# A minibinder against an Mrr restriction endonuclease domain

The target was a Planctomycetaceae protein, or possibly one domain of it, annotated as containing a type IV restriction endonuclease Mrr domain.

Target sequence: MKEEPTQKHDSDSSEQRAAESEILAALEQKWGVQFGEDGPDIDQHVRLDGFADGETPTCVEIWAHQGRAKGGQIGKVMKDLCKLLLVEKLLGKACRKVFAVCDEAAIAFLQNSWQGRFAEEYGIELLVAEISDDARQRVCSAQQRQFR

The starting binder was an 80-residue minibinder: GKLKSLRSFFDDDDDDDGNDLYDRLFDQVFKLFKREIKEENGDDDDDPDDFDFDEVPEKLVIKLFAKLYDYLARVLKKRR

In silico complex, binder last:
């Protein structure tokens, strides 16, 4: 007897993950690293948007939001920042910690906010991902659909 | 009593929607922290989305999140 398992289609999150993959590929080329398909080597199943192992691992979380943070987005930002710190703590060695955003207004807001001062205090790099206009549009479309 | 939901996260929380155990644990503990702060201030509004971090001293907010991730790391180390 051959039964195919019910497969959940990825359409509601697949465009977001595809856009994140394009962002990660750009960072791989910029930094000369390779983000693996496996997450950090921790007993718990803790996932990062990007993880490149090495003597000093590179840990990346991507905030694919355009414009200023809205109420619920502040919690998302801090969850991602704390996740970068938690992974470094669980790995037990210094990591490069990066919070990548896709929008100049978003990073300007963060750099002038307490969330940005938290990142600076704990050694988290805030940067704007350099992505194509097509990738930027896909991120925007996924964000708008997520809000509906 | 307020930590009962943390135990349910440890029992069977492997979900395919992109939220790992950390994500779910953070959301639950963070919601509880916001409610405790509002109750201590005598706030009758129990909506955690009304919490305005800009009205709390920045040094305290930063210290809160530093303690939160440290606490979560200890919890995750115990769950093996």
């Amino acid at each position: 007897m051959k039964e195919e398992p019910t497969q959940k289609h990825d359409s509601d999150s697949s465009e977001q993950r595809a856009a994140e993959s394009e962002i990660l590929a750009a960072l791989e080329q910029k930094w000369g690293v390779q983000f693996g398909e496996d997450g950090p080597d921790i007993d718990q199943h803790v996932r990062l948007d990007g993880f490149a192992d090495g003597e000093t691992p590179t840990c990346v979380e991507i905030w694919a939001h355009q414009g200023r943070a809205k109420g619920g987005q502040i919690g998302k930002v801090m969850k991602d920042l704390c996740k970068l710190l938690l992974v470094e703590k669980l790995l037990g060695k210094a990591c490069r910690k990066v919070f990548a955003v896709c929008d100049e207004a978003a990073i300007a807001f963060l750099q002038n906010s307490w969330q940005g001062r938290f990142a600076e205090e704990y050694g988290i790099e805030l940067l704007v991902a350099e992505i194509s206009d097509d990738a930027r549009q896909r991120v925007c479309s996924a964000q708008q659909r997520q809000f509906r | 009593g307020k930590l009962k939901s943390l135990r349910s996260f440890f029992d069977d929380d492997d979900d395919d929607d992109g939220n790992d155990l950390y994500d779910r644990l953070f959301d639950q503990v963070f919601k509880l922290f916001k409610r405790e702060i509002k109750e201590e201030n005598g706030d009758d509004d129990d909506d955690p989305d009304d919490f305005d971090f800009d009205e709390v001293p920045e040094k305290l907010v930063i210290k809160l999140f530093a303690k939160l991730y440290d606490y979560l790391a200890r919890v995750l180390k115990k769950r093996r």

The target site was mostly helical. It combined nonpolar side chains (M78, C82, L85, L86, L90, W114, F118, Y122) with basic ones (K79, K83, K89, R117), beside a loop carrying D43 and H45. The binder met it mainly through its second and third helices. Every structure here is a model, and every gain, loss or neutral effect is a computational estimate, not a measurement.

Substituted residues always belong to the binder. Each trial was built on, and compared with, the best design up to that point, called the current lead.

## Trial 1: G18->H, D20->E, F26->R

In the binder's first loop, G18 grazed target R47, while D20 hydrogen-bonded to that residue's backbone and paired with target K83. F26, on helix 2, lay against target M78, K79 and C82.

The substitutions were predicted to diminish affinity sharply, and the starting design stayed. The variant could not be placed with confidence. Arginine beside target K79 would have traded nonpolar packing for charge repulsion, a plausible cause, though the loop changes may have contributed.

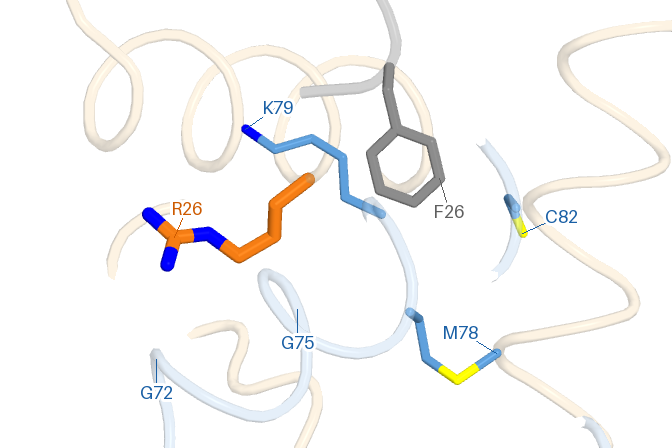
F26->R near target M78, K79 and C82, with the variant laid onto the earlier pose (old side chain gray, new one orange, target residues blue). Dashes in these pictures mark polar contacts in a single prediction; the text follows the consensus of the predictions, so the two can differ.

## Trial 2: G18->A, Y22->D

G18 had only its glancing contact with target R47. Y22, on helix 2, packed against target K79, K83 and L86 and hydrogen-bonded to the backbone of both lysines.

With this pair, the modelled complex was much less stable, and no reliable pose emerged. Aspartate might seem to suit the lysines, but it probably could not replace the ring's reach and packing surface. Both substitutions were dropped.

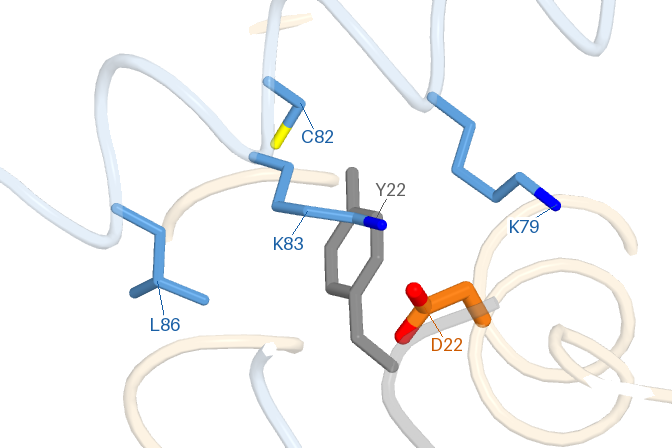
Y22->D beside target K79, C82, K83 and L86.

## Trial 3: D20->E, F26->L, F53->L

D20 engaged target R47 and K83, F26 covered target M78, K79 and C82, and F53, in the second loop, leaned on target W114.

My read of the prediction was a large loss in affinity, so nothing was kept. The binding mode became uncertain. Charge and hydrophobicity were conserved, which suggested that shape mattered, whether the flat rings or the shorter acid.

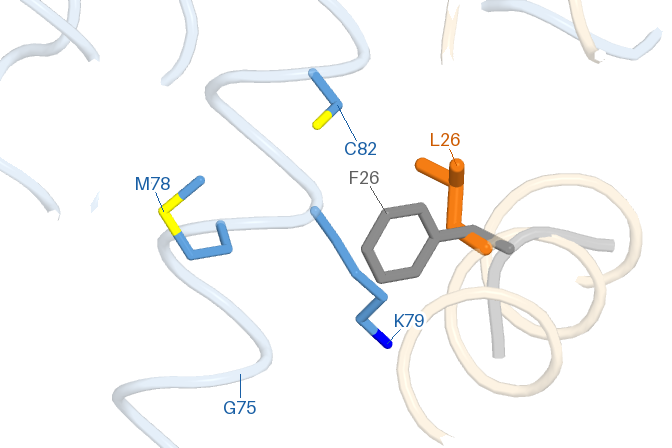
F26->L facing target G75, M78, K79 and C82.

## Trial 4: E58->A, R79->L

On binder helix 3, E58 packed against target W114 and R117 and formed a salt bridge with the arginine. Binder R79 just brushed target Q44.

These changes appeared to weaken predicted binding and were discarded. There was no dependable pose to inspect, but alanine could not have kept the salt bridge, making it the likelier culprit.

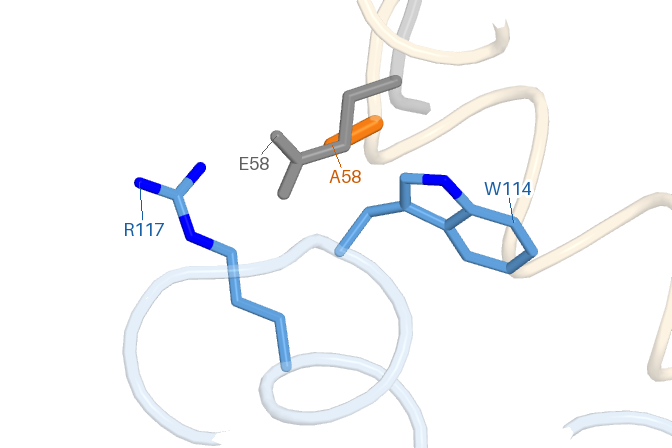
E58->A next to target W114 and R117.

## Trial 5: D15->H, F26->Y

Loop residue D15 had no lasting contact with the target. F26 rested on target M78, K79 and C82.

Given both substitutions, the complex was computed to be less stable, and the starting design remained the current lead. Without a trustworthy pose, I could not separate the added hydroxyl from the loss of an acid near a basic site.

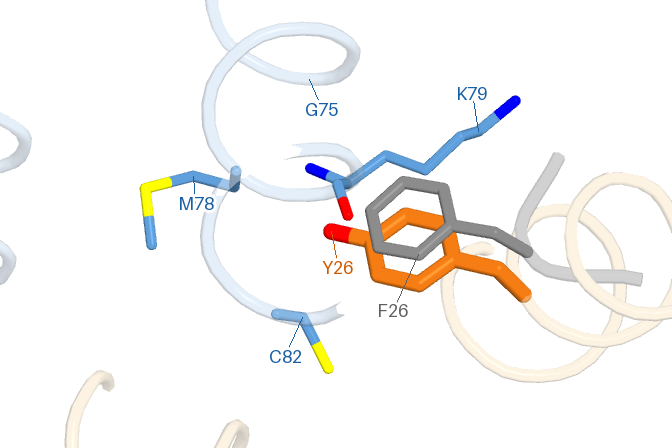
F26->Y alongside target G75, M78, K79 and C82.

## Trial 6: L21->F, K34->R, Y69->V

On helix 2, L21 skimmed target Q44 and H45, and K34 had no steady partner. Y69, on helix 3, packed against target C82 and L85.

Here I read a probable gain in predicted affinity, and the variant became the current lead. F21 settled onto target H45 and V46, while V69 touched target C82, L85, L86 and K89. The pose shifted, bringing binder I62, L72 and L76 against target R117, L86 and L90, respectively, although F26 left target M78 and A73 left target L86. The smaller valine may have let helix 3 seat better, but F21 could equally deserve credit.

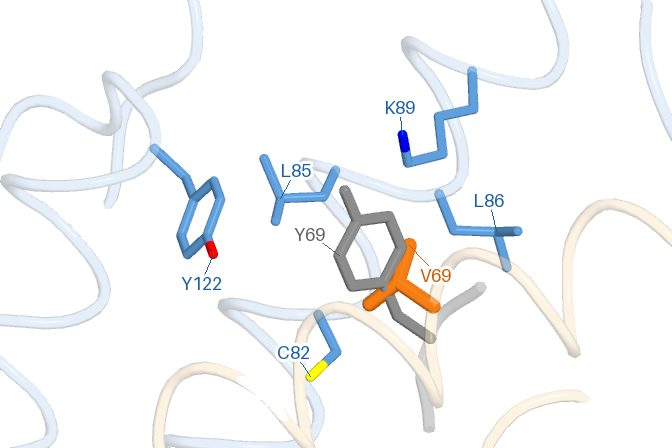
Y69->V among target C82, L85, L86, K89 and Y122.

## Trial 7: E58->M, L72->Q

E58 held target W114 and R117, and L72, further along helix 3, now rested on target L86.

The pair seemed to cut modelled affinity severely and was rejected. M58 still touched target W114 but lost R117, and Q72 put a polar amide against target L86. The binder moved, and Y22 lost its hydrogen bonds to the target backbone. Either the missing salt bridge or the poorer hydrophobic match could explain this.

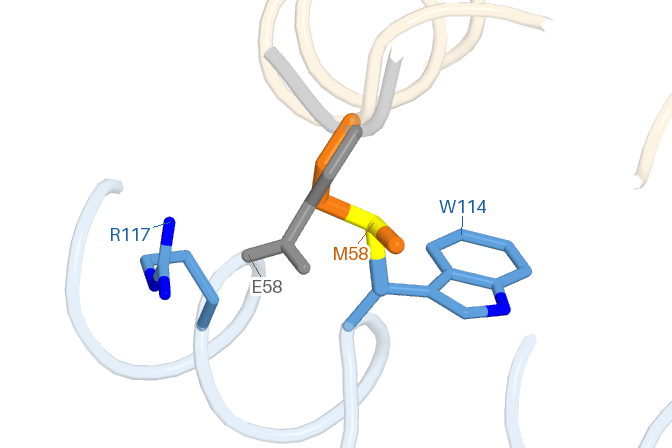
E58->M beside target W114 and R117.

## Trial 8: F51->M, A66->G, D70->S

Loop residue F51 lay over target G75. On helix 3, A66 touched target Y122 and D70 paired with target K89.

Carrying all three, the complex was predicted to be about as stable as before, so the current lead stood. Each new residue barely reached its old partner, while binder I62 picked up target E121. Apparently these contacts were dispensable in this background, or the new one compensated.

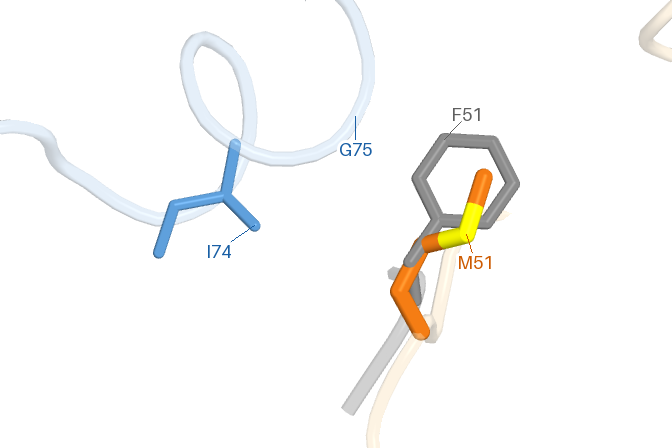
F51->M near target I74 and G75.

## Trial 9: D13->E, V69->E

Loop residue D13 packed against and hydrogen-bonded to target H45. V69 sat amid target C82, L85, L86 and K89.

The calculation pointed, as I read it, to a steep fall in affinity, and neither change was retained. No convincing pose was found. Burying a carboxylate among leucines was probably too costly even with target K89 nearby, though lengthening D13 may also have hurt.

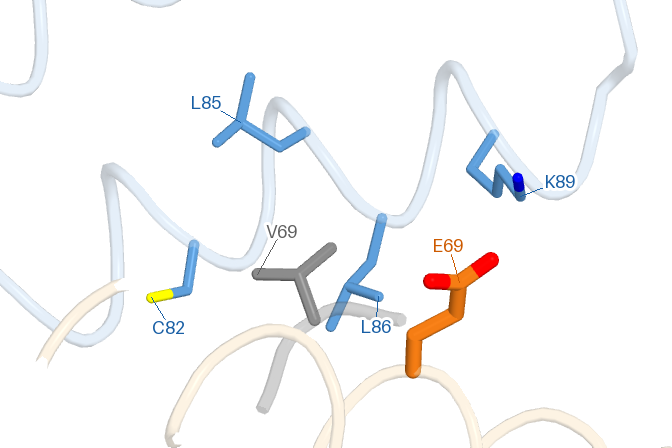
V69->E facing target C82, L85, L86 and K89.

## Trial 10: F26->Y, D27->N

On helix 2, F26 packed against target K79 and C82, and D27 formed a salt bridge with the same lysine.

Together the substitutions seemed to leave predicted affinity intact, and the current lead was unchanged. In a shifted pose, Y26 kept both partners and N27 hydrogen-bonded to target K79. Either both changes were tolerated, or one offset the other.

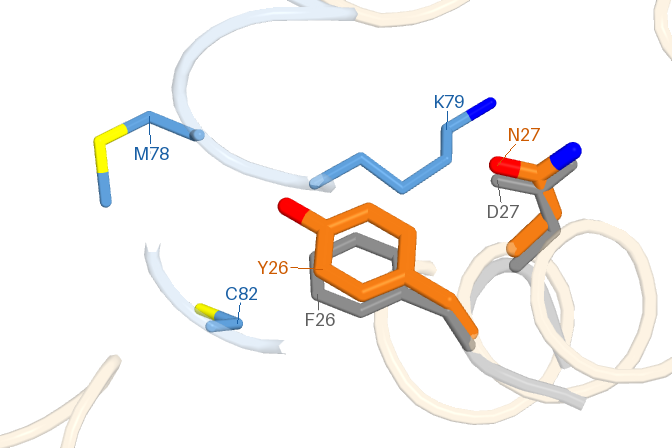
F26->Y and D27->N by target M78, K79 and C82.

## Trial 11: F26->Y, D43->L

F26 again started against target K79 and C82. The binder's own D43, in the second loop, made no persistent target contact.

With these two, the modelled complex was more stable, and both were carried forward. Y26 kept the same partners and L43 gained none, so the contacts did not explain the improvement. Tyrosine had now accompanied a loss, a neutral result and a gain, and I would not credit it alone.

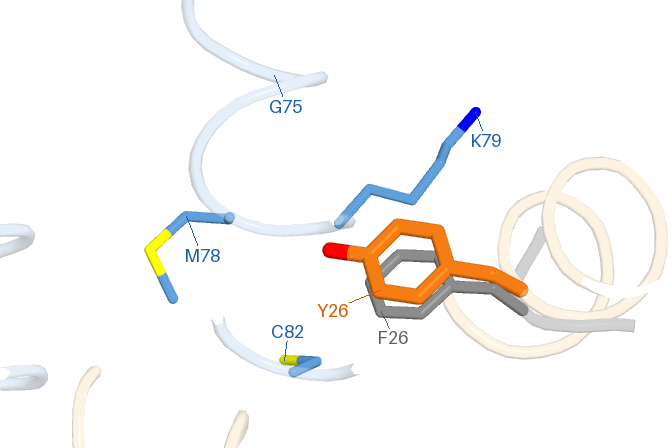
F26->Y against target G75, M78, K79 and C82.

## Trial 12: N19->L, E39->K

Neither N19, in the first loop, nor E39, on helix 2, had a steady partner on the target.

I took the prediction as a likely gain in affinity, and this variant became the current lead. The new side chains also stayed clear of the target, but binder F51 reached target G71 and D52 made a backbone hydrogen bond with target W114. The effect was presumably indirect, perhaps through the conformation of the second loop.

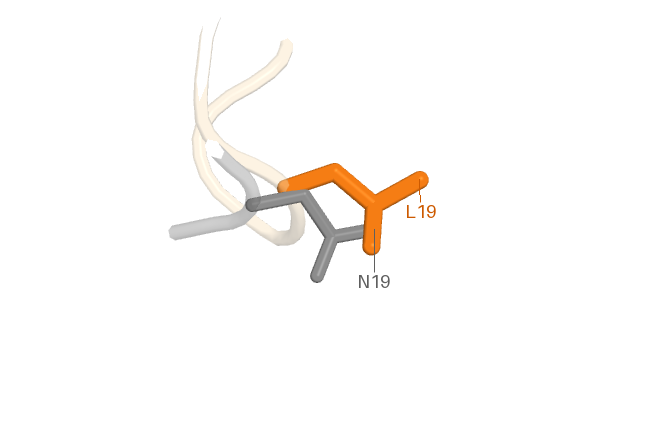
N19->L, with no target residue close enough to draw.

## Trial 13: L72->M, L76->V

Both leucines lay on helix 3, L72 against target L86 and L76 against target L86 and L90.

The substitutions appeared to lower computed affinity and were set aside. M72 kept its partner, but V76 exchanged target L86 for Q44 while holding L90. The pose shifted, binder D23 stopped packing on target K79, and the new F51 and D52 contacts disappeared. Remaining hydrophobic was apparently not enough, and valine may have been too short.

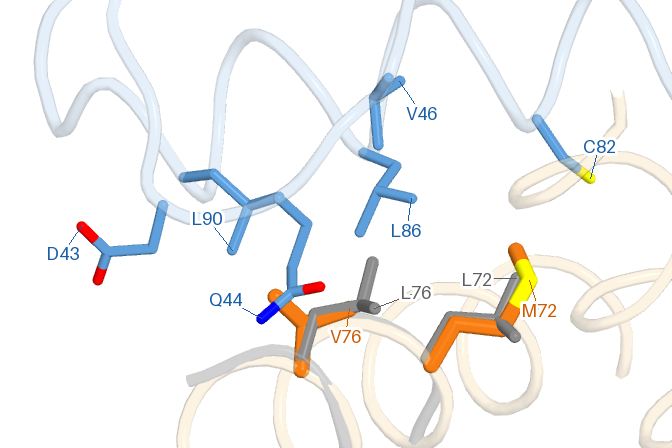
L72->M and L76->V near target D43, Q44, V46, C82, L86 and L90.

## Trial 14: D11->K, D16->R, G18->D

D11, on helix 1, and loop residues D16 and G18 all lacked stable target contacts.

With all three replaced, the complex was expected to be less stable, so the current lead held. R16 made a backbone hydrogen bond with target H45, which D18 also grazed, but binder F51 lost target G71 and D52 lost target W114. Added positive charge may have suited this basic site poorly.

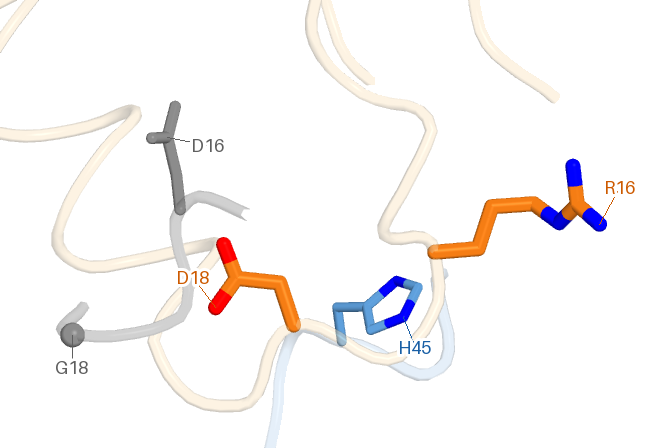
D16->R and G18->D near target H45, with the old binder laid onto the new pose.

## Trial 15: D11->K, F30->L

Neither D11 nor F30, on helix 2, touched the target consistently.

My reading was a probable loss of modelled affinity, and the pair was dropped. The replacements made no steady contacts either, yet binder F51 came off target G71 and G75, and D52 lost its bond to target W114. Any cause was probably indirect, through charge or the binder's internal packing.

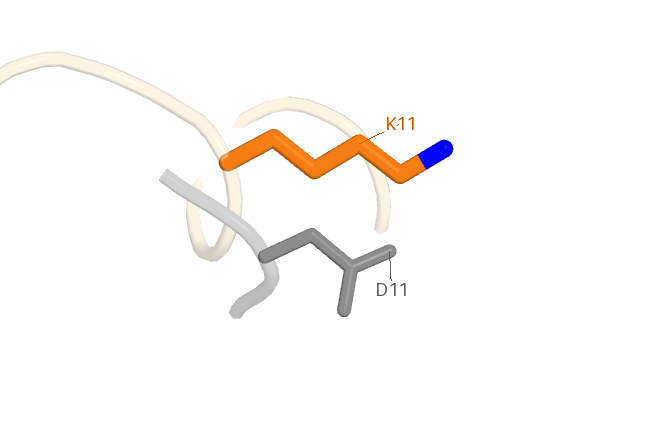
D11->K, with no target residue within drawing distance.

## Trial 16: D16->R, A66->G, K78->A

A66 packed against target Y122, whereas binder D16 and K78, the latter on helix 3, had no regular partners.

This set seemed to reduce predicted affinity and was not kept. G66 only skimmed target F118 and Y122, and the second loop again lost its contacts with target G71 and W114. Glycine can destabilize a helix, but it had been tolerated in trial 8, so D16->R or K78->A may have mattered as much.

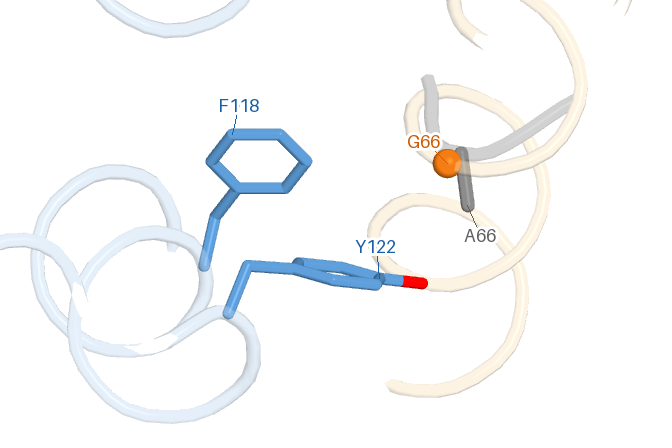
A66->G opposite target F118 and Y122.

## Trial 17: F51->V, E58->A

F51 covered target G71 and G75, and E58 engaged target W114 and R117, with a salt bridge to the latter.

Once the binder acquired both, the computed complex was less stable, and the current lead stayed. V51 had no steady partner and A58 scarcely reached the target. Binder F53 and D54 engaged target W114 as D52 let go, apparently without making up the deficit. Both new side chains were probably too short.

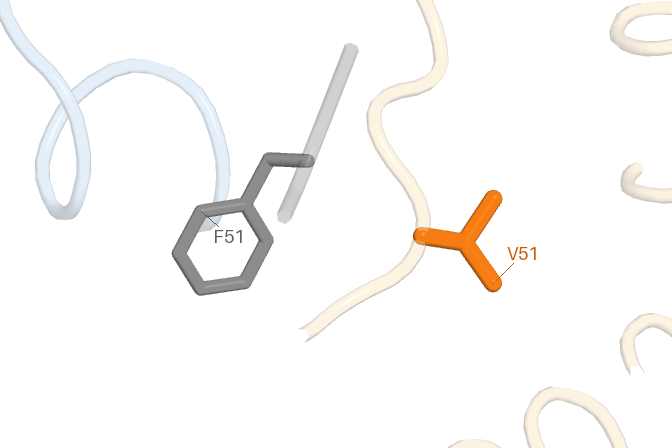
F51->V, with the old binder laid onto the new pose and no target residue near enough to draw.

## Trial 18: D52->G, F53->A, V69->K

In the second loop, D52 had its backbone hydrogen bond with target W114, which F53 touched only lightly. V69 packed against target C82, L85 and L86.

I read this as a major drop in predicted affinity, and the variant was discarded. It had no credible pose. Like glutamate earlier, lysine would have put charge into a nonpolar patch, though a looser loop could have added to the damage.

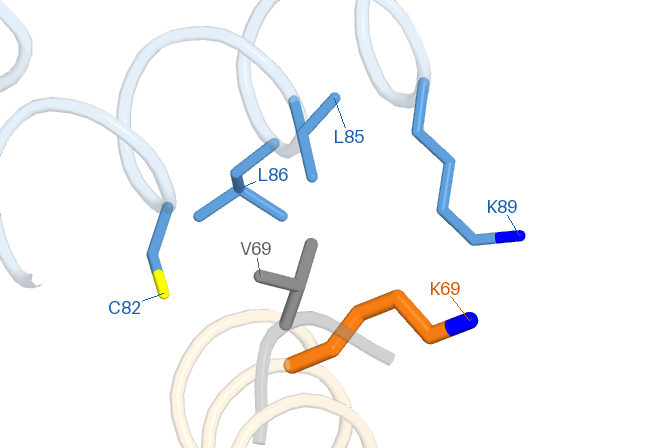
V69->K facing target C82, L85, L86 and K89.

## Trial 19: L72->Y, K77->E

On helix 3, L72 lay against target L86 and K77 against target L90.

The pair appeared to diminish modelled affinity greatly and was rejected. E77 still touched target L90, but Y72 hardly reached L86. The pose changed, with binder R7 and F10 meeting the target while F21 left target H45 and Y22 left target K79. The bulky ring may have fitted poorly, although the charge reversal was not tested separately.

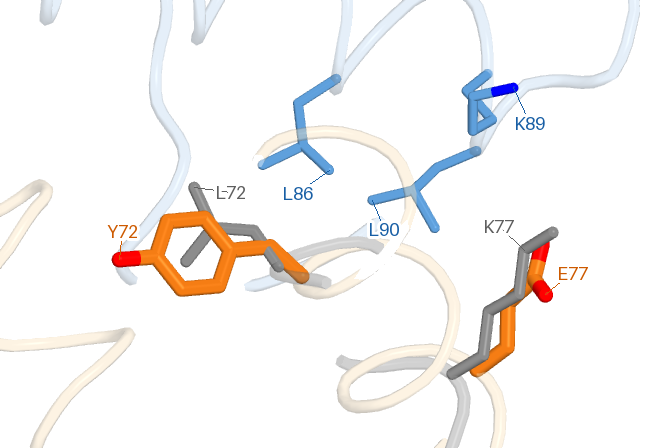
L72->Y and K77->E near target L86, K89 and L90.

## The final design

The best design came from trial 12 and carried N19->L, L21->F, F26->Y, K34->R, E39->K, D43->L and Y69->V. Its interface was modelled with confidence, and it was predicted to bind far better than the start.

Final sequence: GKLKSLRSFFDDDDDDDGLDFYDRLYDQVFKLFRREIKKENGLDDDDPDDFDFDEVPEKLVIKLFAKLVDYLARVLKKRR

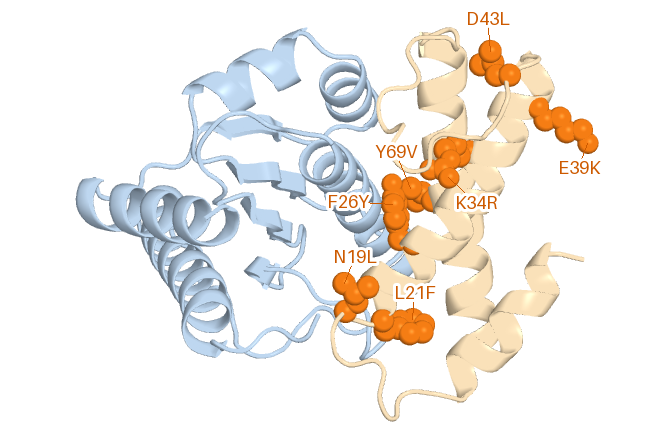
The final complex, with the target pale blue, the binder pale orange and side chains that differ from the start as orange spheres.

## What this target wants from a binder

Since no substitution was tested alone, these preferences are inferences. The predictions favored a nonpolar face on binder helix 3, with V61, I62 and F65 covering target W114 and F118, a compact valine at 69 against target C82, L85 and L86, and leucines at 72 and 76 against target L86 and L90. On helix 2 they favored aromatics: F21 at target H45, Y22 along target K79 and K83, and phenylalanine or tyrosine at 26.

Among the binder's acids, E58 opposite target R117 looked the most worth keeping, while the salt bridges from D27 and D70 seemed more negotiable. Contacts from binder F51 and D52 to target G71 and W114 accompanied the best prediction and could be lost through changes elsewhere.

The models disfavored designs with either charge at binder position 69, aspartate at 22, a non-aromatic residue at 26, replacements for the leucines at 72 and 76, or basic residues in place of D11 and D16.